A proline in a helix, with nanobody side chains gathered around it, marks this site on the glycine betaine monooxygenase reductase subunit (bmoB) of Chromohalobacter israelensis.

Target sequence: MTQNFFNPVTTQTWTNGRHNVRCVKVIQETWDVRTFCFMADQPVLFFFKPGQFVTLELEIDGEAVMRSYTISSSPSVPYSFSITVKRLPDGRVSNWLHENLQVGSELVVHGPVGDFNVIDYPADKVLMLSGGVGVTPLMSMTRWFFDTNANVDLQFVHSARTPRDIIFHRELEHIFSRIPDFRLHIVCERGDESGEPWAGFRGYLAQAMLELMVPDYLEREIFCCGPTPYMKAVKQVLKSNGFDMSHYHEESFGATPADVRADVEELAEQAEAEMEAVDTADMLQVEFSNSGKSIRIMPEETVHAAAAKLGLHIPKACGMGICGTCKVKKLAGEVTMEHNGGITEEDEADGYILSCCSTPKSHVAIEF

Starting nanobody: EVQLVESGGRLVRTGGSLRLSCAASGRTFDYYSMGWFRQAPGKEREVVADISSEGGYTWHADFVKGRFTISRDNAKNTVYLQMNSLKPEDTAVYYCAREDSEYWGEYDHWGQGTQVTVSS

The predicted pose of the binder on its target:
């Protein structure tokens, strides 16, 4: 087993593209919110602009699903990156992630991308406005400002339903207690009937409340993320007071402006095309006669992998040529089969191969 | 599976009032923002109003501001649109929709609609 250490001088940074990553940590943030941390198997530096997102490439119930999540971690700690996911009762992807994504899980992500970030819109005075899980891009920005000792006057107004729903509450209080030019305001719509009374602001963010919290809000660069009614309420206050909206930036989770959707679709198509652009000149055809499907594969690929790429499910248990579960009949062609006793000489004489450990030497036809 | 059922649409005279109701099935209603939309013949569907999951944030389109009021009753799993001072231009099919909490700005469930007709 080869150890790979981070060498900050020579370790490569990721770039916008398709990446294989592994979950290395799961953090329960609130009763319904988890943070998932990822690393690559080889050392990689995960630099990005704070506020950017990745898109997960998932398979749920046999269906390919693409879902974008903000990178909630800061690029100041680039040895891993994190996403923060709120579980909703009817949420397909969020529930799947909470139920299936654990330490050791592997997945593919695309990115980093996104125009909602603090790097492209520098300012001396910033106001961050978040509702609910909309805190996640703003948390990435806040961690970045804190970790890099940014010379920024930062006001952060976070809206939550109840005190127990405040995502990152302790860390936000810690960060904002340490920097004189950083101020945090939390608004809860309700108190927590089962817990301590909420001594902070109660209700919903309104103009009078915002004026009390951040009297100079009209002089600030504003970054806003939250549910649609929240963001519309914020914009209504700003526009009604003559705010120059060129200094207002928002992100909507899963918002699909044509350019964002096109970028995600193009990235997925590029990743698929790059896989398909692998040189086919050295490939060998594997035909599955019962299904009528065929595919060209590299000589190093197994017959079982070829079937899987076509959506054909050859049974497999050990994958090492021991158990015989992946046995199929070869009708034509030659393979190299490296088995460990999972097939008899009689079976080989009858044309059977172990698909999980057989690679083509020619065009082959399989009875499957 | 969440189902949304609008009711209350009918013919009314100019200047009249009408209240639309949208009943949601299931036990998850109070987790979601809701919206009212309308679509007149030959026009694109447009948002009329929306409301946050707890009801604290409401928004109304300029063309209905001061005349229409969105509200919700989470105990009854119902969202309302109170429509006052109706105009012929308000004639449309009105739809209730639930905002997708994973894809904000998108709506993942729609009712079948209720027809509102405003006569002169």
């Amino acid at each position: 087993m080869t150890q790979n250490f981070f060498n900050p001088v020579t370790t490569q940074t990721w770039t916008n593209g398709r990446h294989n990553v592994r979950c290395v940590k799961v953090i329960q943030e609130t009763w319904d919110v988890r943070t998932f941390c990822f690393m690559a198997d080889q050392p990689v530096l995960f630099f990005f602009k704070p506020g950017q997102f990745v898109t997960l490439e998932l398979e749920i119930d046999g269906e390919a699903v693409m879902r974008s999540y903000t990178i909630s971690s800061s690029p100041s700690v680039p040895y891993s990156f994190s996403i923060t996911v709120k579980r909703l009762p009817d949420g397909r992807v969020s529930n799947w992630l909470h139920e299936n994504l654990q330490v050791g899980s592997e997945l593919v992500v695309h990115g980093p991308v996104g125009d909602f970030n603090v790097i492209d819109y520098p300012a001396d005075k910033v106001l961050m406005l978040s509702g609910g899980v909309g805190v996640t891009p703003l948390m990435s920005m806040t961690r970045w400002f804190f970790d890099t000792n940014a010379n920024v006057d930062l006001q952060f107004v976070h809206s939550a339903r109840t005190p127990r729903d405040i995502i990152f509450h302790r860390e936000l209080e810690h960060i904002f207690s340490r920097i004189p030019d950083f101020r945090l305001h939390i608004v809860c719509e309700r108190g927590d009937e089962s817990g301590e009374p909420w001594a902070g602001f109660r209700g919903y963010l309104a103009q009078a409340m915002l004026e009390l919290m951040v009297p100079d809000y009209l002089e600030r660069e504003i970054f806003c993320c939250g549910p649609t009614p929240y963001m519309k309420a914020v914009k209504q206050v700003l526009k009604s007071n003559g705010f120059d909206m060129s200094h207002y930036h928002e992100e909507s989770f899963g918002a699909t402006p044509a350019d964002v959707r096109a970028d995600v679709e193009e990235l997925a198509e590029q990743a698929e095309a790059e896989m398909e652009a692998v040189d086919t000149a050295d490939m060998l055809q594997v035909e599955f006669s019962n299904s009528g499907k065929s595919i060209r594969i590299m000589p190093e690929e197994t017959v079982h992998a070829a079937a899987a790429k076509l959506g054909l499910h050859i049974p497999k248990a050990c994958g090492m040529g021991i158990c015989g579960t992946c046995k199929v009949k070869k009708l034509a062609g030659e393979v190299t089969m490296e088995h460990n006793g999972g097939i008899t000489e009689e079976d080989e004489a009858d044309g059977y191969i172990l698909s999980c450990c057989s690679t083509p030497k020619s065009h082959v036809a399989i009875e499957f | 599976e969440v189902q949304l059922v609008e009711s209350g649409g009918r013919l009314v005279r100019t200047g009249g009032s009408l209240r639309l109701s949208c009943a949601a099935s299931g036990r998850t209603f109070d987790y979601y923002s809701m919206g009212w939309f309308r679509q007149a013949p030959g026009k694109e569907r447009e948002v009329v109003a929306d409301i946050s999951s707890e009801g604290g944030y409401t928004w109304h389109a300029d063309f209905v501001k001061g005349r229409f009021t969105i509200s919700r009753d989470n105990a009854k799993n119902t969202v309302y649109l109170q429509m006052n001072s109706l105009k012929p231009e308000d004639t449309a099919v009105y739809y209730c929709a639930r905002e997708d909490s994973e894809y904000w700005g998108e709506y993942d469930h729609w009712g079948q609609g209720t027809q509102v007709t405003v006569s002169s």

All structures and outcomes here come from computation, not measurement. Numbering runs sequentially along each chain and follows no antibody scheme.

Initially, the binder's CDR1 loop meets target Pro89 and Asp90, CDR2 spans target Pro229 and a charged patch of Arg161, Glu189 and Arg190, and CDR3 reaches from target Arg67 to Pro227. Each candidate makes replacements in the reference, the best binder so far, and is compared with it.

## Candidate 1

What follows from Arg27 to Phe, Ser53 to Asp and Trp104 to Phe, one in each loop? Predicted binding is about the same, so the reference stays.

Phe27 finds target Asp90, while Asp53 sits near the like charge of target Glu189. The smaller Phe104 still touches target Val133 and Pro227 but leaves Gly134 and Cys225. Gains and losses may cancel.

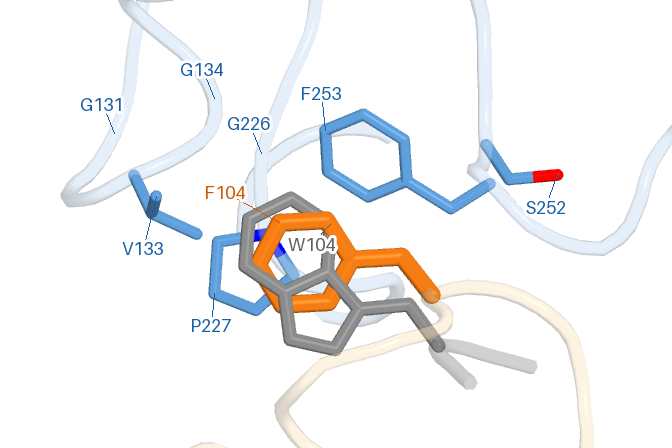
Trp104 to Phe, with the old side chain gray, the new one orange, and target residues including Val133, Pro227 and Phe253 blue. Dashes in these pictures mark polar contacts in a single prediction; the text counts only contacts that most of the models share.

## Candidate 2

How about Thr28 to His and Tyr32 to Met in CDR1, with Tyr103 to Lys in CDR3? Predicted binding is essentially unchanged, and none is kept.

Both CDR1 positions lose hydrogen bonds to target Asp90. Lys103 brings a positive charge beside target Arg67, a cost perhaps offset by its hydrogen bond to the target's Ile322 backbone.

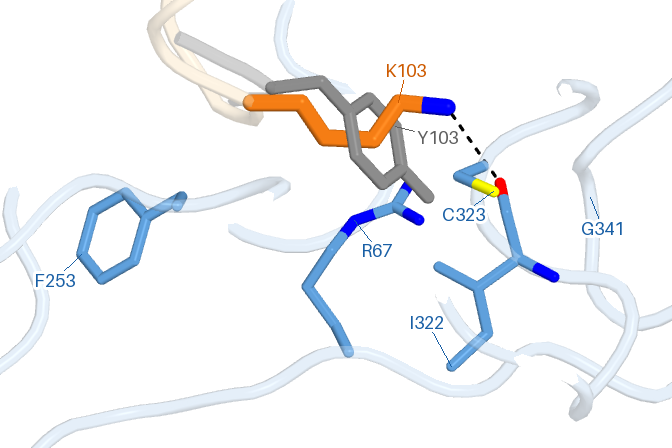
Tyr103 to Lys near target Arg67 and Ile322, with the old binder overlaid on the new pose.

## Candidate 3

What if Gly35 to Ser joins Arg27 to Phe, Ser53 to Asp and Trp104 to Phe? Predicted binding is stronger, and this becomes the reference.

Asp53 forms a salt bridge with target Arg161, which serine only grazed. Phe104 rests against target Cys225, Gly226 and Pro227. Yet only Ser35, in CDR1, separates this from candidate 1. Like the glycine, it has no lasting target contact, so its effect may be indirect, perhaps through loop shape.

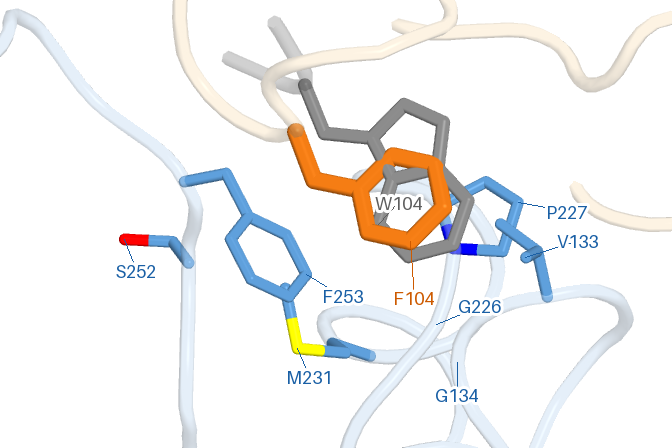
Trp104 to Phe beside target Val133, Gly226 and Pro227.

## Candidate 4

Where do Phe27 to Leu and Asp53 to Trp lead? They are predicted to destabilize the complex and are dropped.

Leu27 lies against target Pro89 and Asp90, where phenylalanine made little contact. Trp53 hydrogen-bonds to target Glu189 and touches Pro227, but the salt bridge to target Arg161 disappears, which may outweigh these gains.

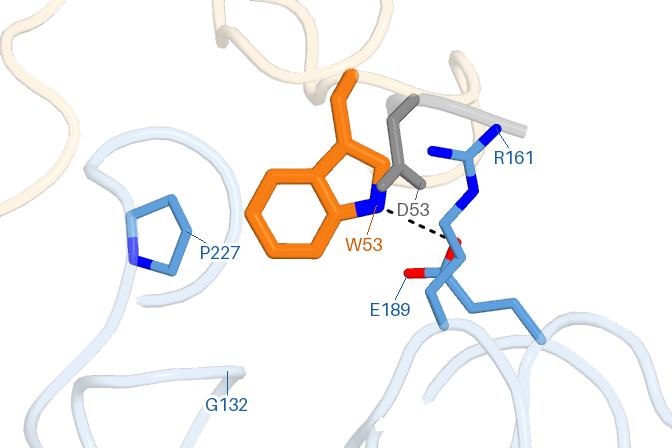
Asp53 to Trp among target Arg161, Glu189 and Pro227.

## Candidate 5

What does Asp50 to Phe do alone in CDR2? Predicted binding is far weaker, so aspartate stays.

The ring touches target Thr228, Pro229 and Lys232, but cannot reproduce aspartate's salt bridge to that lysine. The charge pair probably matters more than added surface, though bulk may also be a problem.

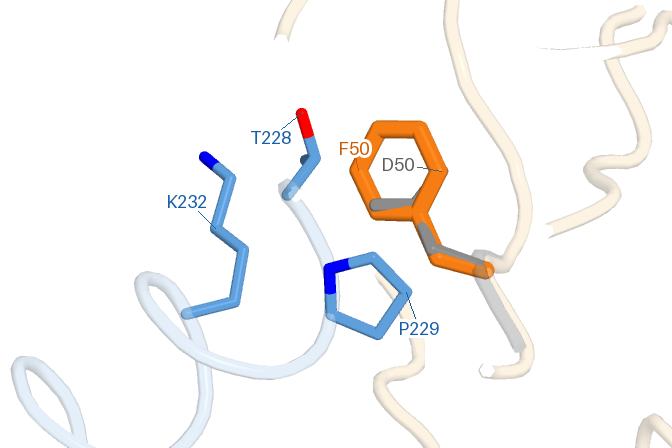
Asp50 to Phe against target Thr228, Pro229 and Lys232.

## Candidate 6

Does Tyr31 to Phe, which removes a hydroxyl from CDR1, matter? Predicted binding hardly moves, and tyrosine remains.

Either ring lies against target Pro89, suggesting that this contact does not need the hydroxyl.

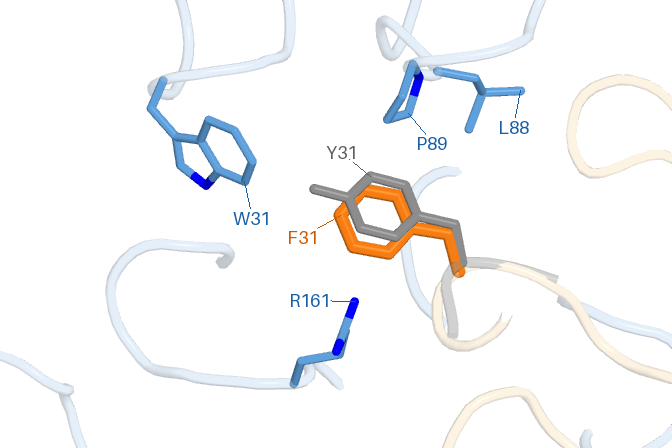
Tyr31 to Phe near target Trp31, Leu88 and Pro89.

## Candidate 7

What happens when CDR2 takes Ser52 to Asn, Asp53 to Trp and Glu54 to Asp? The trio is predicted to stabilize the complex slightly and is carried forward.

Asn52 preserves contact with target Pro229. Trp53 now lies against target Arg161 and Arg190 while hydrogen-bonding to Glu189. The shorter Asp54 gives up target Arg161, keeps the Arg190 salt bridge, gains a hydrogen bond to Tyr204 and escapes Glu189's like charge. Aromatic rings suit arginine's flat, charged end, but candidate 4 suggests that tryptophan's value depends on its neighbours.

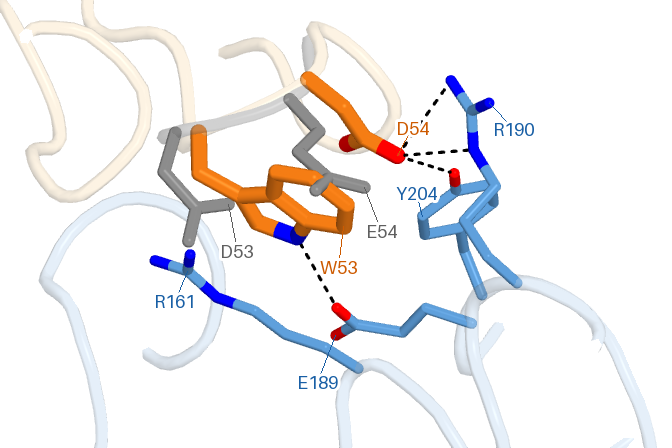
Glu54 to Asp and Asp53 to Trp by target Arg161, Glu189, Arg190 and Tyr204, with the old binder superposed on the new pose.

## Candidate 8

How do Ser33 to Ala, Asp54 to Glu and Tyr103 to His fare? Predicted binding is weaker, and the reference holds.

Ala33 still touches target Pro229. His103 trades a hydrogen bond with target Ser68's side chain for one with Arg67. Glu54 regains the salt bridge to target Arg161, but loses the Tyr204 hydrogen bond and approaches Glu189, a plausible source of the decline.

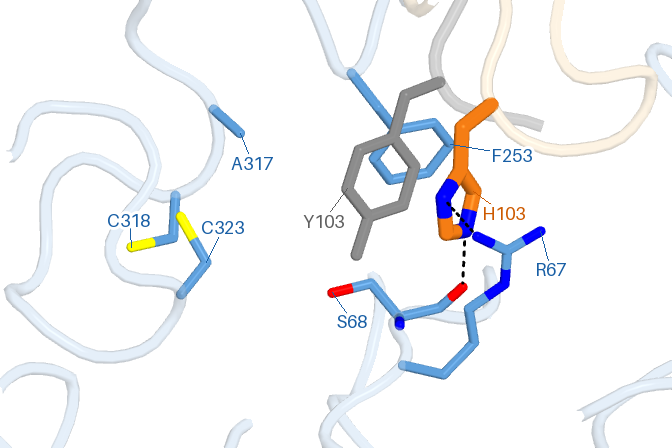
Tyr103 to His beside target Arg67, Ser68 and Phe253.

## Candidate 9

And if Tyr103 to His comes with Phe27 to Leu and Gly55 to Ser? Predicted binding is slightly stronger, making this the reference.

His103 again hydrogen-bonds to target Arg67 and retains tyrosine's packing against Arg67, Ser68 and Phe253. Leu27 only brushes target Asp90, where phenylalanine rested, and CDR2 position 55 makes no stable contact either way. No single replacement can take the credit.

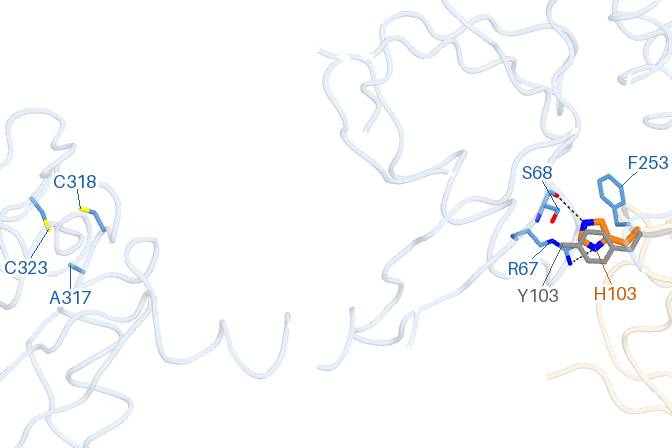
Tyr103 to His with target Arg67, Ser68 and Phe253 around it.

## Candidate 10

What comes of Leu27 to Phe, Asp54 to Glu and Ser55 to Gly? The set is predicted to destabilize the complex and is discarded.

Phe27 settles against target Asp90, and Gly55 stays out of contact. Glu54 pairs with target Arg161 and Arg190 but leaves Tyr204, while binder Trp53 loses its packing against that Arg190. An extra salt bridge apparently does not compensate.

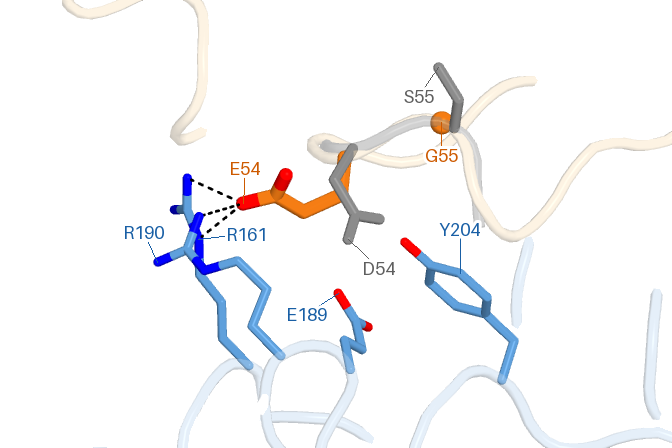
Asp54 to Glu and Ser55 to Gly near target Arg161, Arg190 and Tyr204, with the old binder placed on the new pose.

## Candidate 11

What about Leu27 to Phe, Asp30 to Glu and Asn52 to Ser? Predicted binding is slightly weaker, so none is adopted.

In CDR1, Glu30 lacks the hydrogen bond that Asp30's backbone made to target Arg161, which may contribute. Phe27 leans on target Asp90, displacing perhaps the binder's framework Val2, which loses that contact. Ser52 touches target Pro229 as asparagine did.

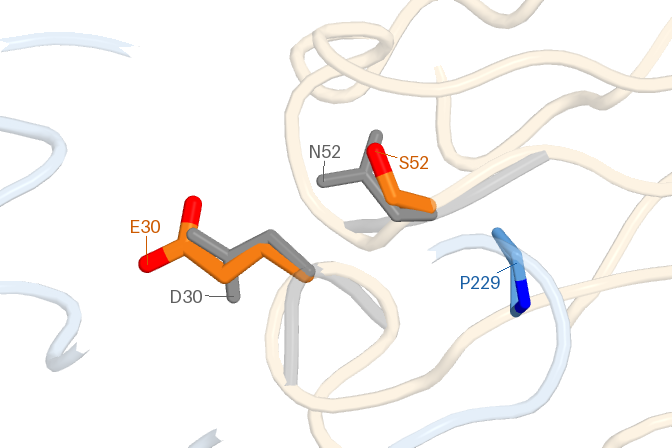
Asn52 to Ser and Asp30 to Glu with target Pro229, the old binder overlaid on the new pose.

## Candidate 12

What do Leu27 to Phe and Asp54 to Glu do as a pair? They are predicted to destabilize the complex greatly, and the reference stands.

Phe27 again meets target Asp90. Glu54 bridges target Arg161 and Arg190 but presses against Glu189, and now hydrogen-bonds to Tyr204 through its own backbone. Binder Trp53 again loses target Arg190. The longer acid seems to fit poorly, although it is never tested alone.

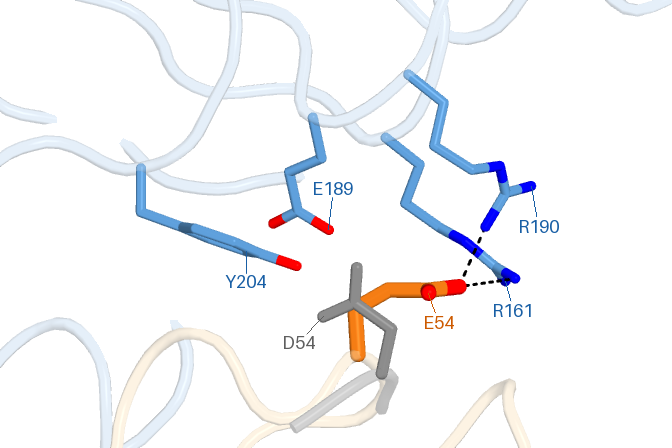
Asp54 to Glu amid target Arg161, Glu189, Arg190 and Tyr204.

## Candidate 13

How does the binder respond to Leu27 to Phe, Ser33 to Thr and Asn52 to Ser? Slightly weaker predicted binding leaves the reference in place.

Thr33 and Ser52 touch target Pro229 like their predecessors, and Phe27 again takes over from binder Val2 at target Asp90. These contacts do not clearly explain the dip.

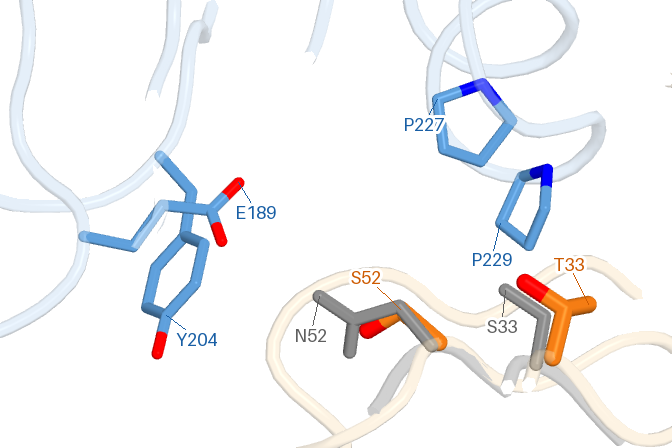
Ser33 to Thr and Asn52 to Ser near target Pro227 and Pro229.

## Candidate 14

What does Trp53 to Tyr change? Predicted binding stays level, and tryptophan is retained.

Tyrosine likewise lies against target Arg161 and Arg190 and hydrogen-bonds to Glu189, suggesting that either ring, with its hydrogen-bond donor, can serve.

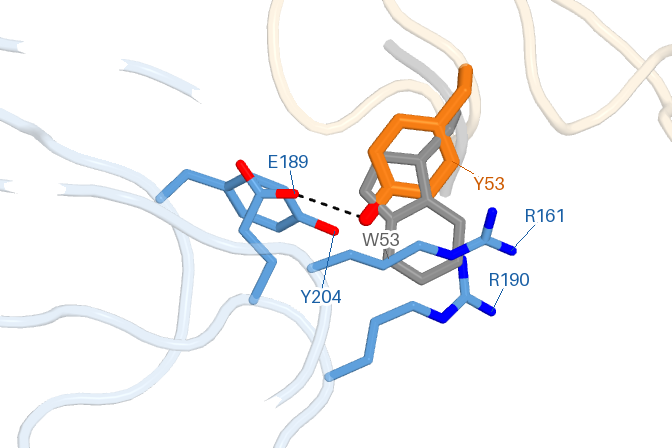
Trp53 to Tyr beside target Arg161, Glu189 and Arg190.

## What the target wants

Candidate 9 is the best overall, with far stronger predicted binding than the start. It carries Leu27, Ser35, Asn52, Trp53, Asp54, Ser55, His103 and Phe104.

Final sequence: EVQLVESGGRLVRTGGSLRLSCAASGLTFDYYSMSWFRQAPGKEREVVADINWDSGYTWHADFVKGRFTISRDNAKNTVYLQMNSLKPEDTAVYYCAREDSEHFGEYDHWGQGTQVTVSS

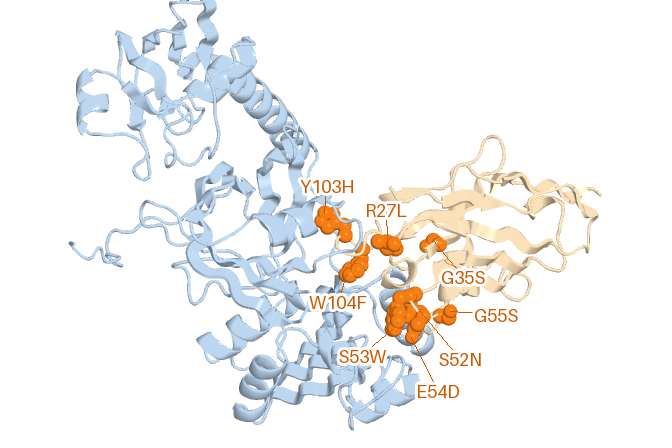
The final complex, with the target pale blue, the binder pale orange and side chains that differ from the start as orange spheres.

In CDR2, the predictions favor Asp50 facing target Lys232, tryptophan or tyrosine at 53 against the target's arginines, and the short Asp54 by target Arg190 and Tyr204. They also favor Ser35, despite its lack of steady contact. Asn52 and Leu27 are preferred only as parts of combinations.

In CDR3, the favored design surrounds target Arg67 with acidic Asp100 and Glu102 and the polar ring of His103, and sets hydrophobic Phe104 against target Val133 and Pro227. Binder Tyr57 and Glu99 hold the helix around target Pro229, though neither is varied.

The predictions argue most against trading the binder's charge at 50 for a bulky ring, and against combinations that put glutamate at 54 beside Trp53.